The target is a bacterial Smr domain-containing protein: MKLKLNVYPMIPDMDEKLAEIIQKAVDNRAKIVEIAYGEAADNVKKRILNFLRKKDICKLYSRLEKTDKGWGRIYVHFRWED

The starting binder is a nanobody, numbered sequentially along its chain: QVQLVETGGGLVQAGGSLRLSCATSGFTFGLRPFGWYRQAPGKERELVASININGITRYADSVKGRFTISRDNAKNTISLEMNSLKPDDTAVYYCNIGRLYRGGEDNWGQGTQVTVSS

Nothing here comes from a binding experiment; every structure and outcome is a computed prediction.

The binder's T28, in CDR1, rests on the target's D56 and L60, while its Y101, in CDR3, lies against E20 and K24 and hydrogen-bonds to D27. Is binding worse or better with T28I and Y101F?

Prediction: Worse, with no reliable pose, so the starting design remains the incumbent. Both replacements remove a hydroxyl, and phenylalanine cannot make tyrosine's side-chain hydrogen bond, but either could be responsible.

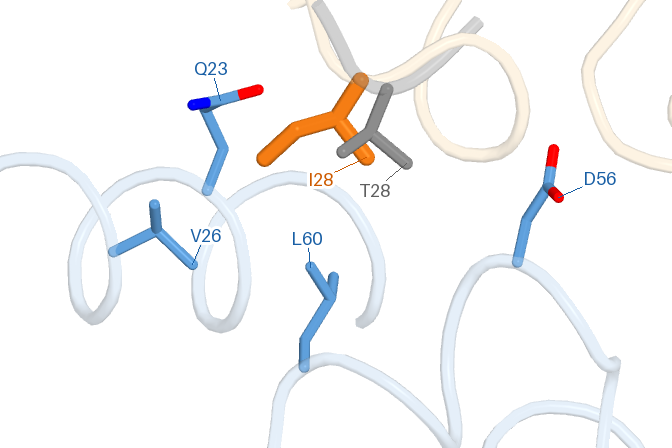
T28I near target D56 and L60, with the old side chain gray, the new one orange and target residues blue. The close-ups each come from a single predicted structure, whose polar contacts are dashed; a bond that most other predictions lack is treated as absent in the text.

In CDR2, the binder's N54 touches and hydrogen-bonds to the target's D15. Would N54R give a firmer hold?

Prediction: Yes, firmer, and N54R joins the incumbent. Arginine gives up the hydrogen bond but lies against target D15 and E16, forming a salt bridge with E16. A positive charge on this acidic patch probably outweighs repulsion from the target's nearby R47.

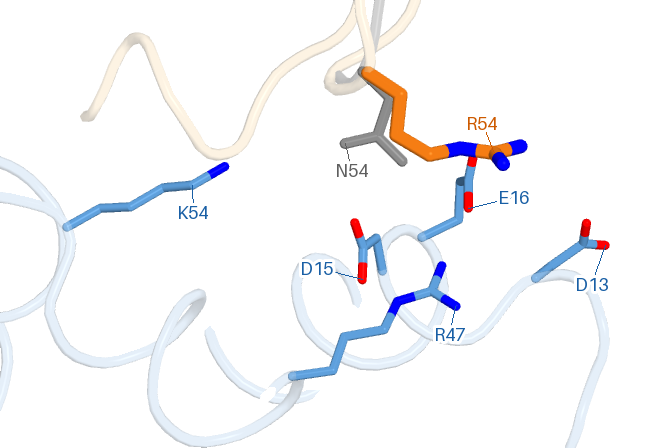
N54R with target D15, E16 and R47.

The backbone of binder G30 hydrogen-bonds to target D56, and binder I53 rests on target D15. Do G30V and I53V together leave affinity intact?

Prediction: No, it drops sharply, and no dependable complex emerges. Valine may distort the loop where glycine sits, or offer too little reach at 53; this round cannot separate the two.

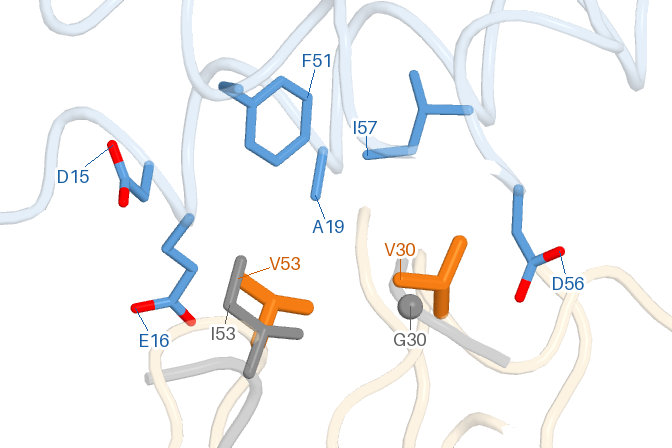
G30V and I53V with target D15, E16, A19 and D56.

The binder's R32 only grazes the target's Q23. Is binding worse or better with R32F?

Prediction: Much worse, and the placement is uncertain. So faint a contact does not explain this. Arginine may support the binder's loops or complement the acidic face of the target.

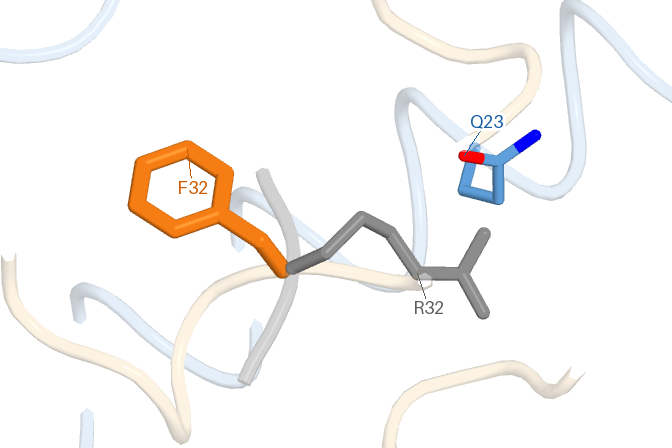
R32F with target Q23.

Binder N52 hydrogen-bonds to target E16, and its neighbour I53 contacts target D15. Would N52D with I53P hold the target more firmly?

Prediction: No, far less firmly, without a credible pose. Aspartate would bring a negative charge up to E16, and proline could bend CDR2. Either might account for the loss.

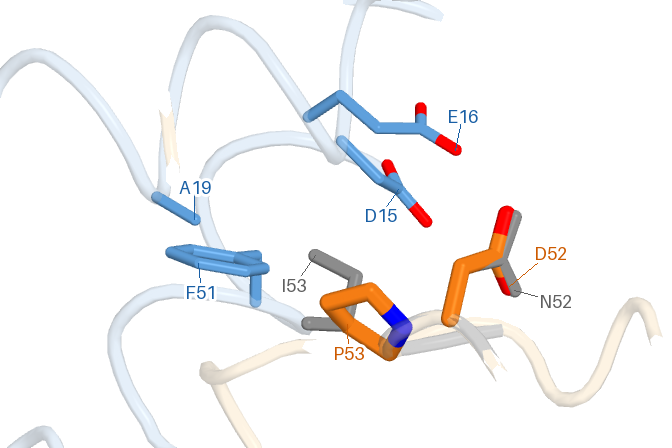
N52D and I53P, laid onto the incumbent's pose, with target D15 and E16.

The binder's L31 nestles among the target's A19, I22, Q23, F51 and I57, while its L100 leans on Q23. Does affinity survive L31F and L100V?

Prediction: No, it falls steeply, and the model finds no trustworthy arrangement. Phenylalanine may crowd a largely hydrophobic pocket that leucine already fills, though the shorter valine could also contribute.

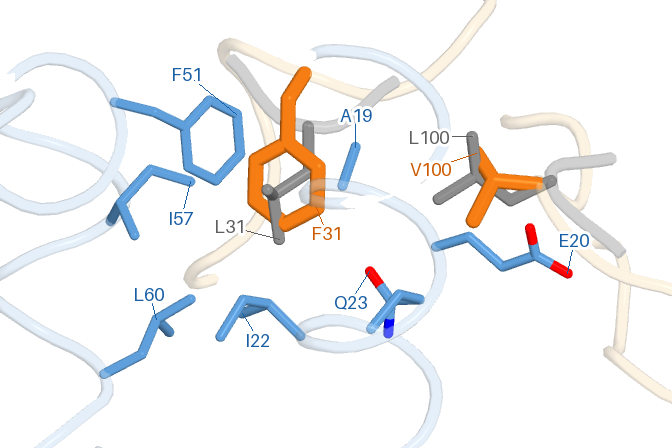
L31F and L100V with target A19, I22, Q23, F51 and I57.

Back in CDR1, binder T28 sits against target D56 and L60. Is binding worse or better with T28Y?

Prediction: Much worse, with no convincing pose. Isoleucine here was also part of a losing variant, so this spot may suit a small polar side chain better than a bulkier one.

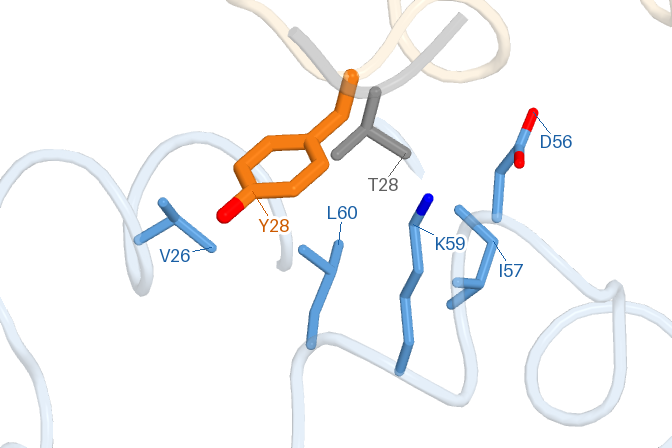
T28Y with target D56, K59 and L60.

The binder's I53 still rests on the target's D15. Would I53V on its own tighten the grip?

Prediction: No, it loosens greatly, and the docking is unresolved. Removing one carbon is enough in this setting, perhaps because CDR2 sits less snugly. The earlier loss with G30V and I53V therefore says little about G30.

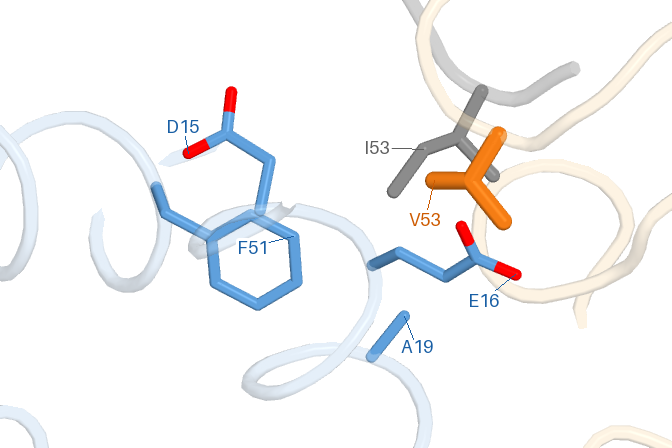
I53V with target D15, E16, A19 and F51.

Binder R32 brushes target Q23, and binder I53 meets target D15. Is affinity preserved with R32L and I53A?

Prediction: No, it drops heavily, leaving no reliable complex. Removing the arginine and shortening residue 53 have each been costly alone, so both may matter here.

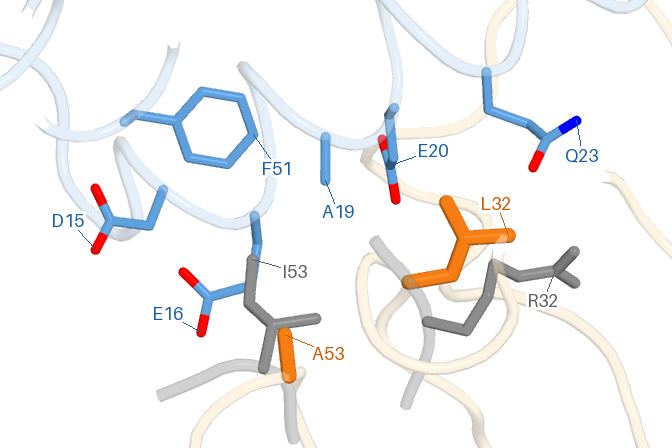
R32L and I53A with target D15, A19 and Q23.

Binder L31 occupies the pocket lined by target A19, I22, Q23, F51 and I57. Is binding worse or better with L31Y?

Prediction: Much worse, and the binder has no clear placement. Both aromatic rings tried here belong to losing variants, suggesting limited room. Tyrosine would also bring a hydroxyl into greasy surroundings.

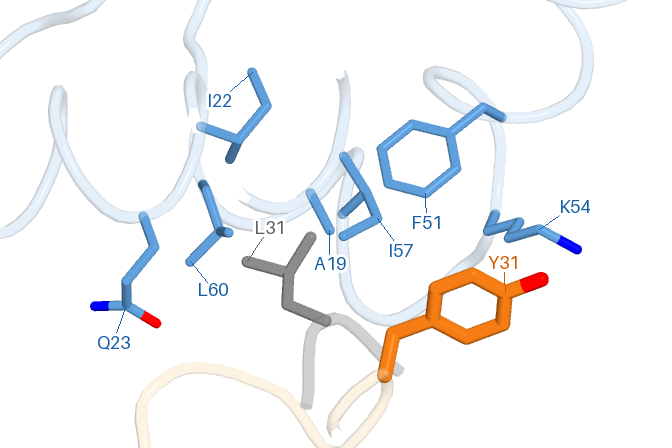
L31Y with target A19, I22, F51 and I57.

The binder's Y101 lies along the target's E20 and K24 and hydrogen-bonds to D27. Would Y101H bind more firmly?

Prediction: No, far less firmly, with the pose in doubt. Histidine can form hydrogen bonds, but it is probably too short to cover this stretch of helix and still reach D27.

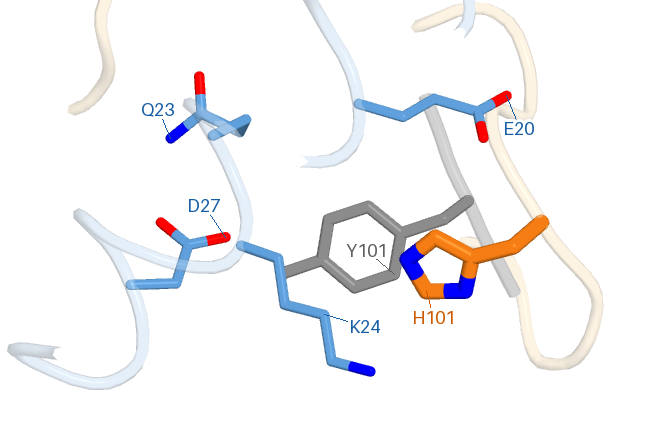
Y101H with target E20, Q23, K24 and D27.

Binder I53 contacts target D15, and binder L100 contacts target Q23. Do I53V and L100P together leave affinity intact?

Prediction: Affinity actually rises greatly, and this pair joins N54R in the incumbent. V53 now rests on target E16 and A19, P100 keeps the contact with Q23, and binder Y101 gains packing against D27.

Since I53V alone lost badly, adding L100P is what reverses the outcome, although proline is untested with I53 in place. Its ring may stiffen CDR3 in a shape that seats the binder well enough for valine to fit.

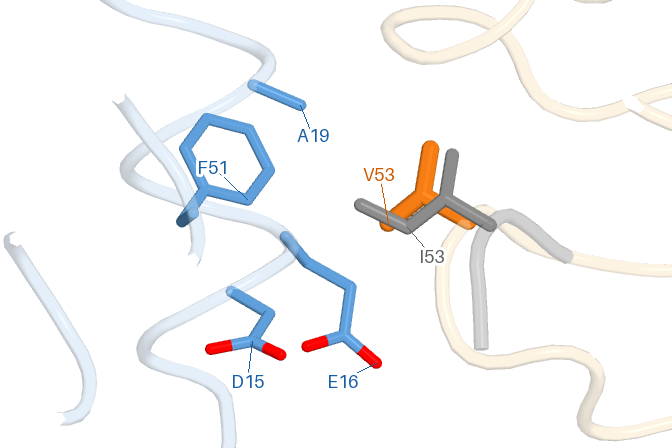
I53V with target D15, E16, A19 and F51.

The binder's I56, in CDR2, makes only glancing contact with the target's E16. Is binding worse or better with I56L?

Prediction: Neither; it is about the same, and the incumbent stays. Leucine makes no lasting contact with the target, suggesting that this position lies at the fringe of the interface.

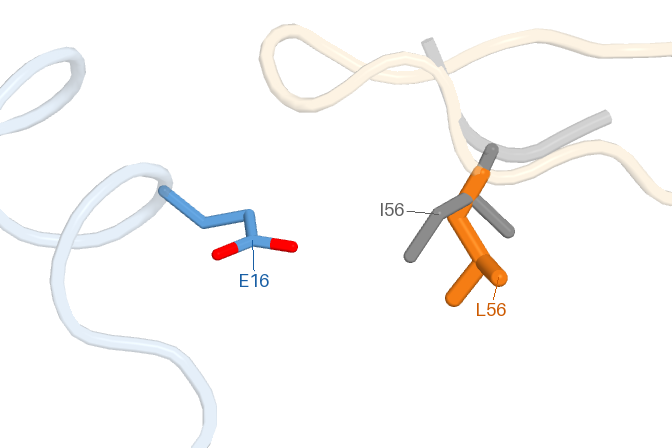
I56L with target E16.

Binder P100 leans on target Q23, while binder Y101 spans E20, Q23, K24 and D27, hydrogen-bonding to the last. Would P100T with Y101W give a firmer hold?

Prediction: No, a far weaker one, with no dependable pose. Threonine lifts proline's constraint on the backbone, and tryptophan trades the hydroxyl for a broader ring. The blame cannot be divided between them.

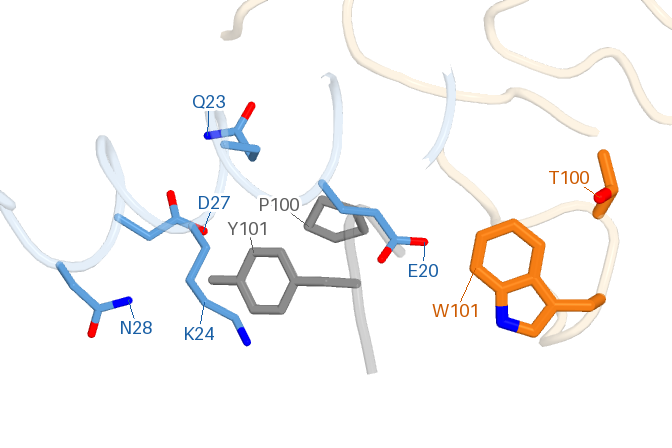
P100T and Y101W, laid onto the incumbent's pose, with target E20, Q23, K24 and D27.

Binder I56 still just skims target E16. Does I56V leave affinity intact?

Prediction: Yes, it is essentially intact, and the incumbent keeps isoleucine. Valine, like leucine, has no persistent contact with the target, so little seems to depend on this side chain's exact shape.

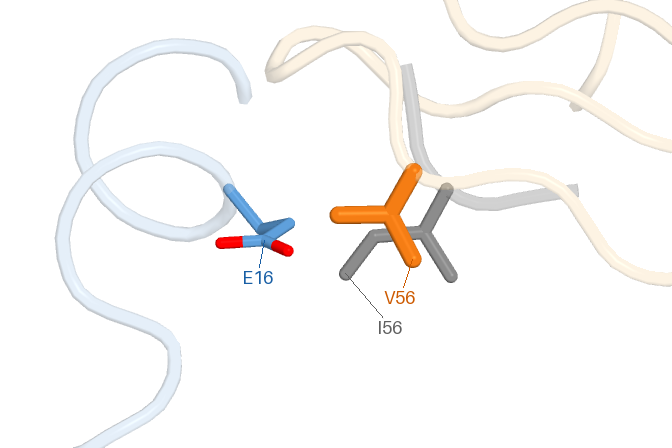
I56V with target E16.

The binder's P100 sits against the target's Q23. Is binding worse or better with P100G?

Prediction: Much worse, and no credible complex emerges. Glycine removes the side chain that meets Q23 and frees the backbone, consistent with the idea that proline helps by holding CDR3 in shape.

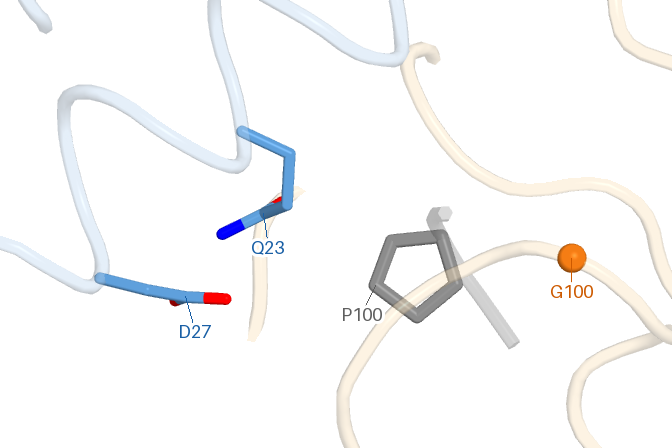
P100G, laid onto the incumbent's pose, with target Q23 and D27.

The best design overall carries I53V, N54R and L100P. It is predicted to bind far better than the start, with moderate confidence in the modelled interface.

Its sequence is: QVQLVETGGGLVQAGGSLRLSCATSGFTFGLRPFGWYRQAPGKERELVASINVRGITRYADSVKGRFTISRDNAKNTISLEMNSLKPDDTAVYYCNIGRPYRGGEDNWGQGTQVTVSS

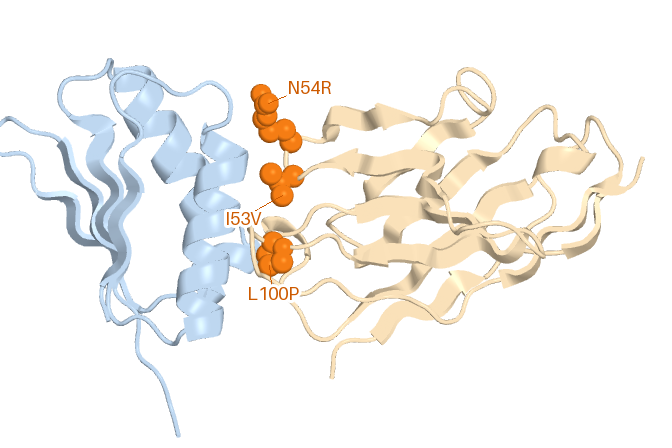
The final complex, with the target pale blue, the binder pale orange and the changed side chains as orange spheres.

What does this target want from a binder? In CDR1, the predictions favor leucine at 31 in the pocket formed by target A19, I22, Q23, F51, I57 and L60. Beside it they favor a small threonine at 28 against target D56 and L60, and arginine at 32, despite its minimal contact. Binder G30 supplies a backbone hydrogen bond to D56, though it was never replaced alone.

In CDR2, they favor a positive arginine at 54 facing target D15 and E16, and the best design retains the neutral N52 that hydrogen-bonds to E16. Valine at 53 is favored only alongside proline at 100, while 56 accepts isoleucine, leucine or valine. In CDR3, they favor that rigid proline against target Q23, followed by tyrosine at 101 lying along the helix and hydrogen-bonding to D27.

They argue against aromatic bulk at binder positions 28, 31 and 32, glycine at 100 and histidine at 101. On weaker evidence from paired replacements, they also discourage other rings at 101 and a negative charge facing the target's E16.